# Mutating an antibody Fv against mRNA interferase RelE/StbE

The target is mRNA interferase RelE/StbE from Actinopolyspora.

Target sequence: MARYFIRWVDVAEDAYYKLPPKQQKAVDKRMDQIAENPRDGSSYDKSTDRWTTTADNGTIMIVFALHNETLRITILRLF

Starting Fv, numbered sequentially along each chain: VH: QVQLQESGPGLVKPSQTLSLTCTVSAYSITGGGSWNWIRQHPGKGLEWIGYISSSGSTNYNPSLKSRVTISRDTSKNQFSLKLSSVTAADTAVYYCARGFLNGFIDSWGQGTTLTVSS VL: DIQMTQSPSSLSASVGDRVTITCRASQNIYNSVAWYQQKPGKVPKPLIYSSKRLASGVPSRFSGSGSGTDFTLTISSLQPEDVATYFCHQYDTPVSTFGAGTKLELK

Computed backbone of the complex, before any changes:
Amino acid sequence: MARYFIRWVDVAEDAYYKLPPKQQKAVDKRMDQIAENPRDGSSYDKSTDRWTTTADNGTIMIVFALHNETLRITILRLF
Amino acid sequence: QVQLQESGPGLVKPSQTLSLTCTVSAYSITGGGSWNWIRQHPGKGLEWIGYISSSGSTNYNPSLKSRVTISRDTSKNQFSLKLSSVTAADTAVYYCARGFLNGFIDSWGQGTTLTVSS
Amino acid sequence: DIQMTQSPSSLSASVGDRVTITCRASQNIYNSVAWYQQKPGKVPKPLIYSSKRLASGVPSRFSGSGSGTDFTLTISSLQPEDVATYFCHQYDTPVSTFGAGTKLELK
């Protein structure tokens, strides 16, 4: 079982740090989960090759790219 | 606040196996992140040895991987380093450390000195 | 394996000086760089993560910059308590690597 390493693009990281501390913690929890199993609880859009998941009971959307060959997750957007 | 404490023998003879344990408190080792071993040779820099993740996955420094095993005991909230076939070159201060989600090392143990001497 | 070439290996500076320490990565590591401070006889302490973000409790005279392959730690006005060895760290891959360190001393 392989763990993915998370990389943030600047716009997504900036959005994360604008969140209140409680929401940051909820995102941290979800990020740890997708690092271990990125597909579980995530939706795939074939047309963009992008994945979406949620945190904080659905109030936060996380858009990411999944790089299986290099074991990386790139966080593209938070909103 | 997560706390990490190394324990081990202090002195090991050449060709033996080094065995160190890190006891983690105030945070579960299955709760997220990575659990790292890092060493520092006398008067020198830091060398990453490897980690075990919160799910039990391991990764090792390629220069050491043939001699390294990192394992855990989740019931004791501990993780351990075994380094086989030691030589004087393995004399160092050994740290255990917590890596955050992205791999940034956010918490360090106090370090334990290991000397390899005949 | 990603190499981190840290320079200089040592430097001396006076209180109030602006100090700059650099790391160069052997490949693009985006912003996945941290800086640690290790004072004599102490354990390493986080200073900077994600290239530019201050760790908790770190004085604002410390700053980080860079992306891609070239990264810089800056101390805007050196204080006596900043005597330490500084390490950069890449964490863009599961295999972590550290720079060789920069020993900072007072003149």

All structures and binding outcomes here are computed predictions, not measurements.

## VL R53G+T93V

VL R53 in CDR-L2 forms salt bridges with target E13 and D14 and rests against E13 and Y17. VL T93 in CDR-L3 only grazes target F5 and R72. Does R53G+T93V weaken or strengthen predicted binding?

It weakens it, so the starting design stays. Glycine holds no lasting contact and valine remains peripheral, although VL N31 gains a hydrogen bond to the backbone of target W8. Losing a positive charge beside an acidic helix is a plausible cost, but the mutations are not separated.

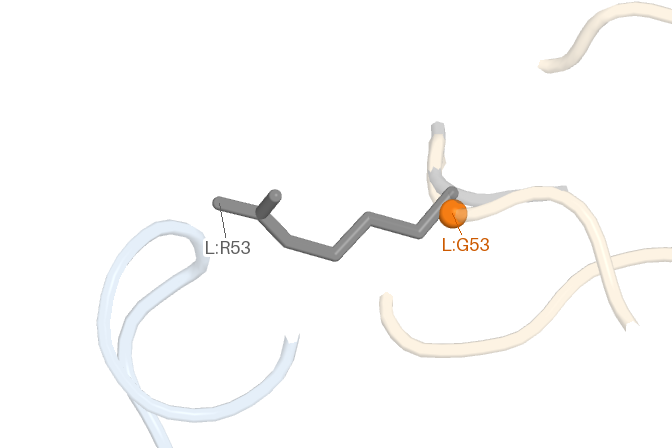
VL R53G, with old side chains in gray and new in orange; target residues, blue when shown, are too distant to appear. Here and below, any dashes link polar atoms that lie close in one sampled model; the text goes by what most predictions agree on, which may be fewer bonds.

## VL D92Q+P94Y

In CDR-L3, VL D92 makes salt bridges with target R7 and R72 and a backbone hydrogen bond to R72, while VL P94 sits against target F5. What is the expected outcome of D92Q+P94Y?

Probably much diminished binding, and the pair is dropped. The variant cannot be placed reliably on the target, so its contacts are unknown. Neutralizing the aspartate or replacing the rigid proline with a large ring could each unsettle this loop.

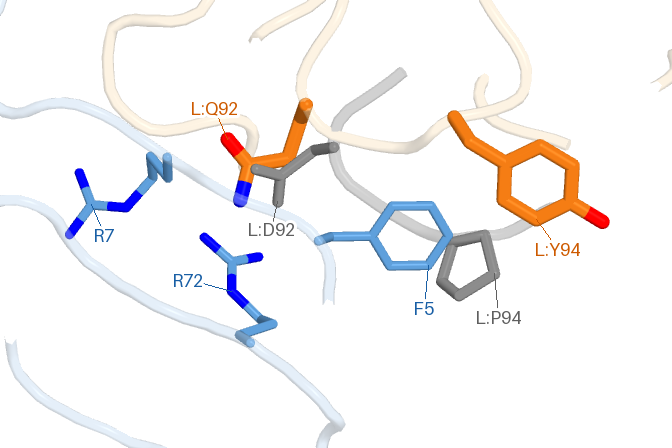
VL D92Q+P94Y with target F5, R7 and R72.

## VH G31K + VL Y30Q

VH G31 in CDR-H1 brushes target D32, and VL Y30 in CDR-L1 lies against target R7. With lysine and glutamine in their respective places, is the variant predicted to bind more strongly or more weakly than the best design so far?

Far more weakly, and the starting design stands. No dependable structure emerges to explain why. Glutamine may lose the broad face that tyrosine offers an arginine, or CDR-H1 may need glycine's flexibility.

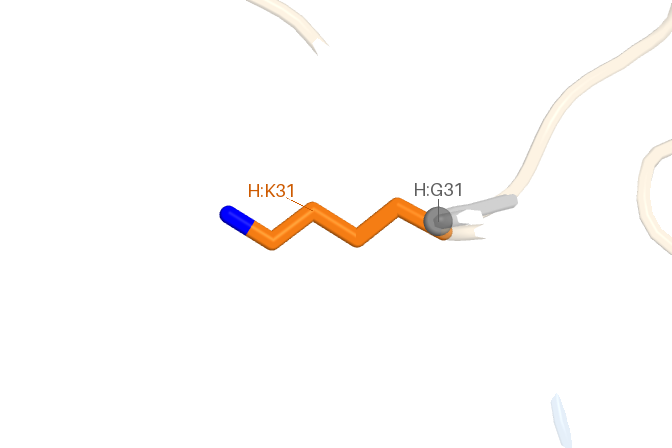
VH G31K laid onto the earlier design's pose, with no target residue near enough to draw.

## VH S54G + VL V33L

VH S54 in CDR-H2 lightly touches target R3, D32 and E36, while VL V33 in CDR-L1 has no stable target contact. Would S54G+V33L leave binding unaffected?

No, predicted binding rises, and this becomes the best design so far. Glycine only skims target D32, and leucine stays off the target. Elsewhere, VH Y27 gains a hydrogen bond to target D28, and VH T30 and G31 gain backbone hydrogen bonds to target K29. Packing is lost between VH L101 and target D28, and between VL R53 and target Y17. The benefit seems indirect, perhaps a resettling of the loops, and cannot be assigned to either mutation.

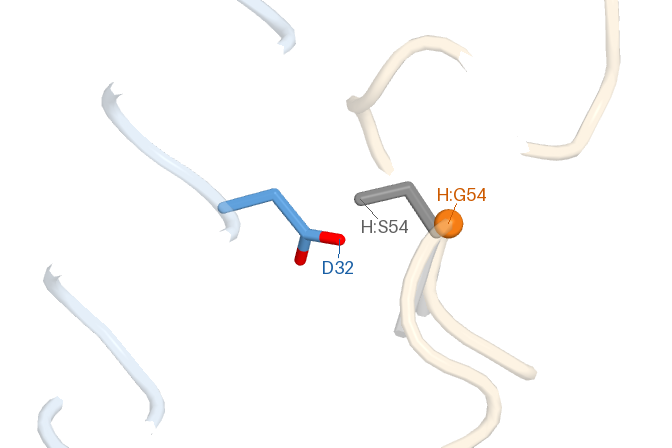
VH S54G with target D32.

## VH T30E + VL D92Y

VH T30 now has its backbone bond to target K29. VL D92 pairs with the charge of target R7 and has a backbone bond to R72. Is T30E+D92Y good or bad for predicted binding?

Bad, so neither is kept. Tyrosine lies against both target arginines and retains the backbone bond, but cannot form a salt bridge. Glutamate makes no lasting contact, and VH G31 also lets go of target K29. Either loss could outweigh the added packing.

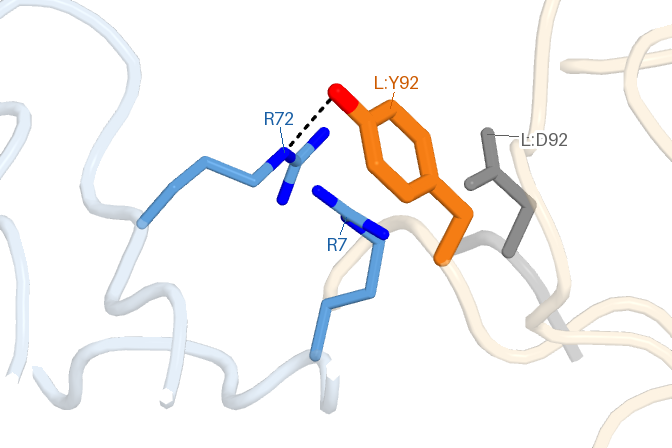
VL D92Y with target R7 and R72.

## VH T30F+G32Y

In CDR-H1, VH T30 bonds to target K29, while VH G32 just reaches target D28, K29 and D32. Does T30F+G32Y weaken or strengthen modelled binding?

It weakens it, and the pair is set aside. Tyrosine settles against target D28 and phenylalanine grazes D32, but hydrogen bonds from VH Y27, G31 and S55 to that helix disappear. The rings probably disturb a close polar fit.

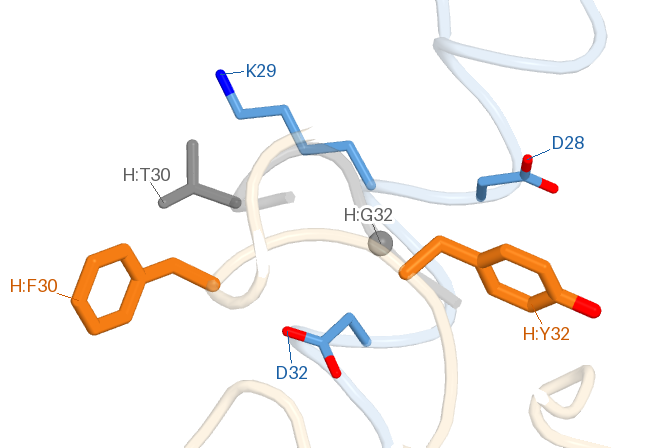
VH T30F+G32Y with target D28, K29 and D32.

## VH G54D + VL D92L

VH G54 skims target D32, and VL D92 holds target R7 and R72. What should we expect from G54D+D92L?

Probably greatly diminished binding, so both are discarded. With no trustworthy pose, we can only infer causes: the new aspartate may repel target D32, and leucine cannot balance an arginine's charge.

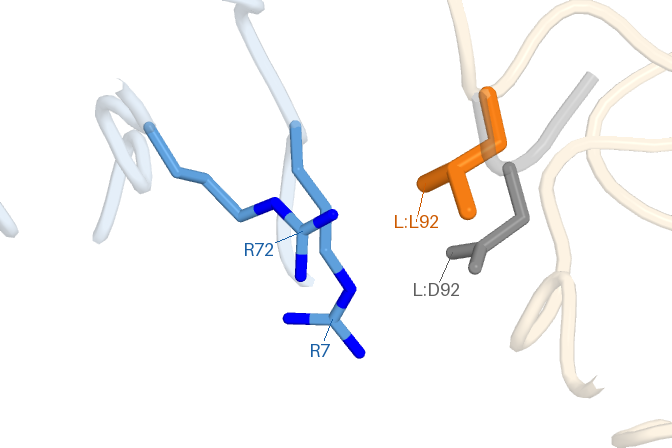
VL D92L with target R7 and R72.

## VL T93Y+P94L

VL T93 lies at the fringe of target F5 and R72, and VL P94 rests on F5. Is T93Y+P94L a stronger or weaker predicted binder than the best design so far?

A weaker one, and it is not retained. Leucine still meets target F5, and tyrosine adds little. The losses are distant, including VH F100 against target Y16 and the bond between VH G31 and target K29. This suggests that CDR-L3 shape affects how the whole Fv sits.

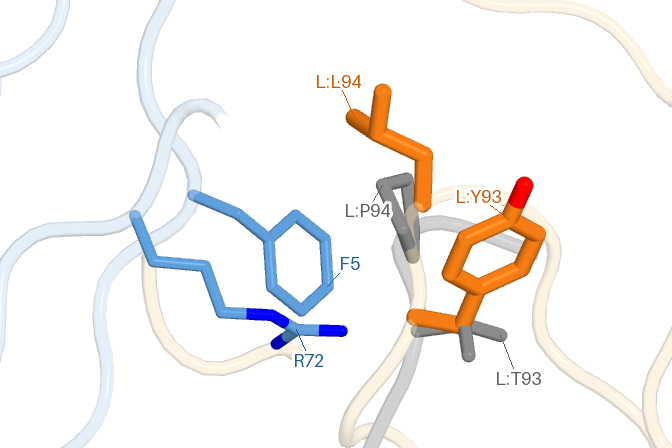
VL T93Y+P94L with target F5 and R72.

## VH Y51H + VL S50D

VH Y51 in CDR-H2 now only brushes target R3, while VL S50 in CDR-L2 hydrogen-bonds to target E13. Is it true that Y51H+S50D leaves binding unaffected?

No, computed binding drops, and the pair is rejected. Histidine finds no stable partner, and aspartate lands near the like charge of target D10. The Fv shifts, with VH Y27 bonding to target Q24 in place of D28. Repulsion may drive the move, though histidine could contribute.

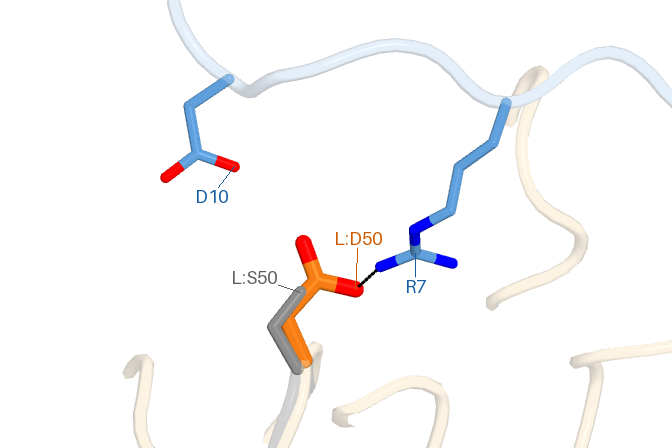
VL S50D with target R7 and D10.

## VL T93S

VL T93 has only glancing contact with target F5 and R72, and serine removes just a methyl group. Is T93S good or bad for predicted binding?

Bad, so threonine stays at this step. Serine grazes the same residues, yet VH L101 loses packing with target I6 and D32, as does VL Y49 with target E13. The local contacts do not explain the result.

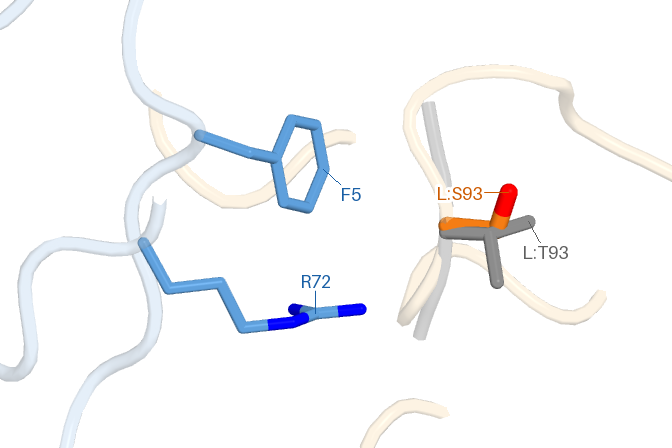
VL T93S with target F5 and R72.

## VH N102M+G103R

In CDR-H3, VH N102 leans on target W8, and VH G103 just reaches target F5. Does N102M+G103R weaken or strengthen predicted binding?

It weakens it, and neither carries forward. Methionine meets target R3 and F5, while arginine lies against W8, forms a salt bridge with E13 and hydrogen-bonds to Y17. However, VH Y27 loses its hold on target K25 and D28, and VH T30 its bond to K29. Attractive new contacts apparently fail to repay what CDR-H1 gives up.

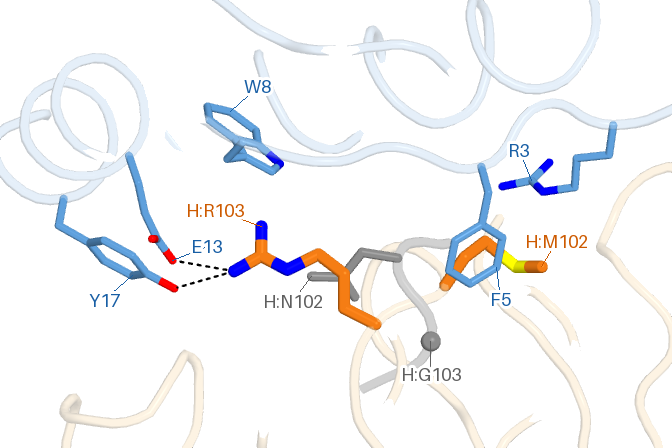
VH N102M+G103R with target R3, F5, W8, E13 and Y17.

## VH Y27F

VH Y27 in CDR-H1 rests against target K25 and D28 and hydrogen-bonds to D28. What is the expected outcome of Y27F, which removes only the hydroxyl?

Probably diminished binding, so tyrosine remains. Phenylalanine keeps no stable contact, and the backbone bonds from VH T30 and G31 to target K29 vanish too. This single mutation suggests that the hydroxyl anchors the surrounding loop.

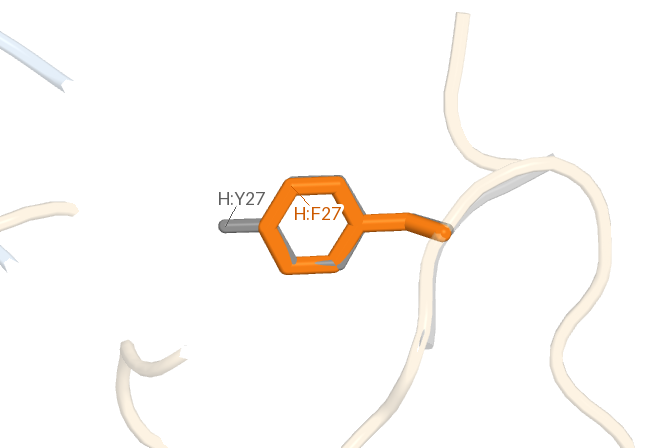
VH Y27F, with no target residue near enough to draw.

## VH S34Y

VH S34 in CDR-H1 has no consistent contact with the target. Is S34Y predicted to be a stronger or weaker binder than the best design so far?

A stronger one, and it is carried forward. Tyrosine hydrogen-bonds to target R3 and lies against R3 and F5, probably spanning a gap that serine cannot. VL R53 also adjusts, gaining a hydrogen bond to the backbone of target D10.

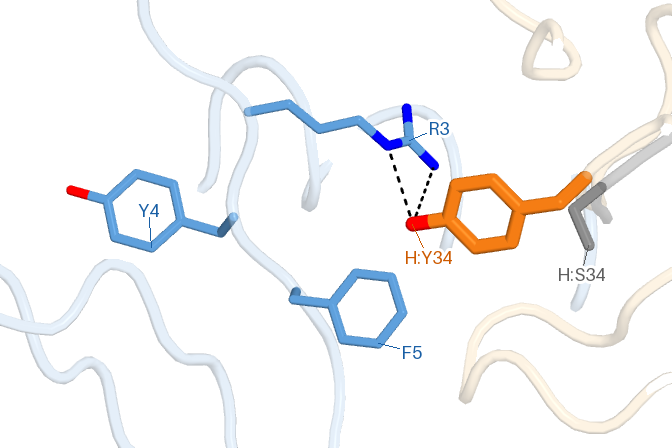
VH S34Y with target R3, Y4 and F5.

## VH G33N + VL T93S

Beside the new tyrosine, VH G33 lightly touches target D32, while VL T93 still grazes target F5 and R72. Would G33N+T93S leave binding unaffected?

No, predicted binding rises, and both join the best design so far. Asparagine hydrogen-bonds to target D28, which loses its salt bridge with VH R98, and serine stays marginal. Since T93S alone was unfavorable, asparagine is the likelier contributor, but it is never tested alone and the background now includes VH S34Y.

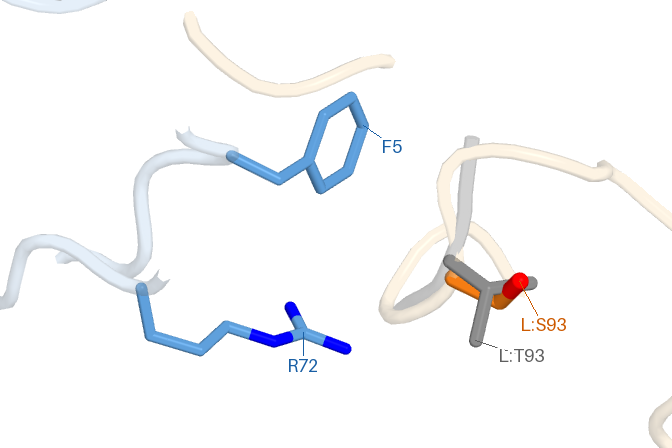
VL T93S with target F5 and R72.

## VH G32H + VL S50T

VH G32 skims target D28 and D32, and VL S50 hydrogen-bonds to target E13. Is G32H+S50T good or bad for predicted binding?

Very bad, and the pair is dropped. No reliable complex is predicted. Histidine may crowd CDR-H1, as tyrosine at this position may have done, or threonine's methyl may disturb the bond to target E13.

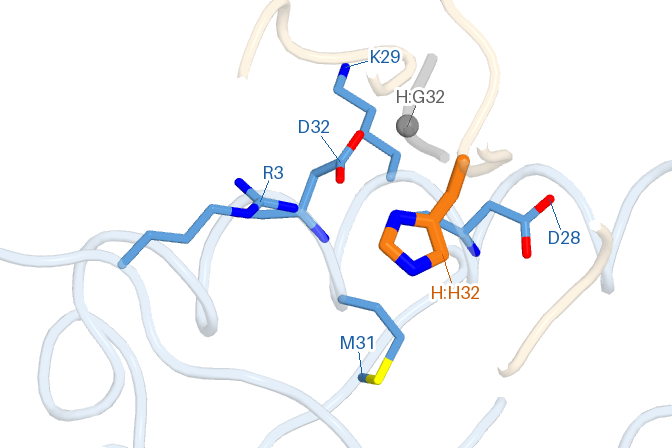
VH G32H with target R3, D28, K29, M31 and D32.

## VH G33N+S34Y+S54G + VL V33L+T93S

The best design overall carries these mutations. It is predicted to bind far better than the starting Fv, and its interface is modelled with confidence.

Final sequence: VH: QVQLQESGPGLVKPSQTLSLTCTVSAYSITGGNYWNWIRQHPGKGLEWIGYISGSGSTNYNPSLKSRVTISRDTSKNQFSLKLSSVTAADTAVYYCARGFLNGFIDSWGQGTTLTVSS VL: DIQMTQSPSSLSASVGDRVTITCRASQNIYNSLAWYQQKPGKVPKPLIYSSKRLASGVPSRFSGSGSGTDFTLTISSLQPEDVATYFCHQYDSPVSTFGAGTKLELK

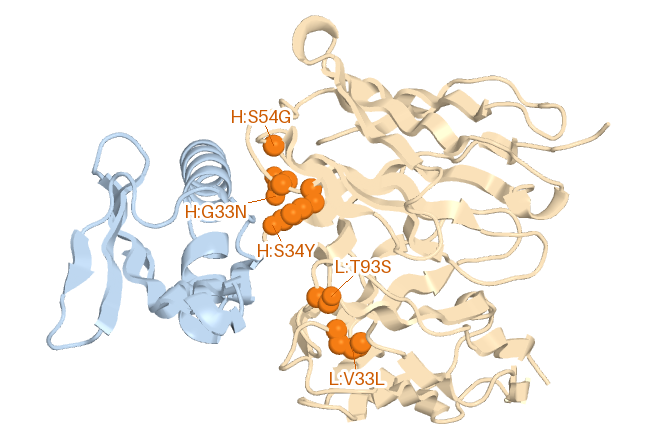
The final complex, with the target in pale blue, the binder in pale orange and the mutated side chains as orange spheres.

The predictions favor a CDR-H1 that hydrogen-bonds closely to the target helix bearing D28 and K29, through tyrosine at VH 27, asparagine at VH 33 and backbone bonds at VH 30 and 31. Tyrosine at VH 34 reaches target R3 and F5. Small CDR-H2 residues bond to target R3, D32 and E36, while hydrophobic VH F100 and L101, with N102, cover target W8, Y16 and Y17.

On VL, they favor complementary charge: aspartate at 92 for target R7 and R72, and basic residues at 52 and 53 for target D10, E13 and D14, supported by neutral, polar VL N31 and S50. The rings of VL Y30, Y49 and P94 meet target R7, Y17 and F5, respectively.

They disfavor removing the hydroxyl of VH Y27. Less certainly, because the mutations come in pairs, they also disfavor bulk at VH 30 to 32, acids beside target acids, loss of VL R53, D92 or P94, and new contacts that come at the expense of those made by CDR-H1.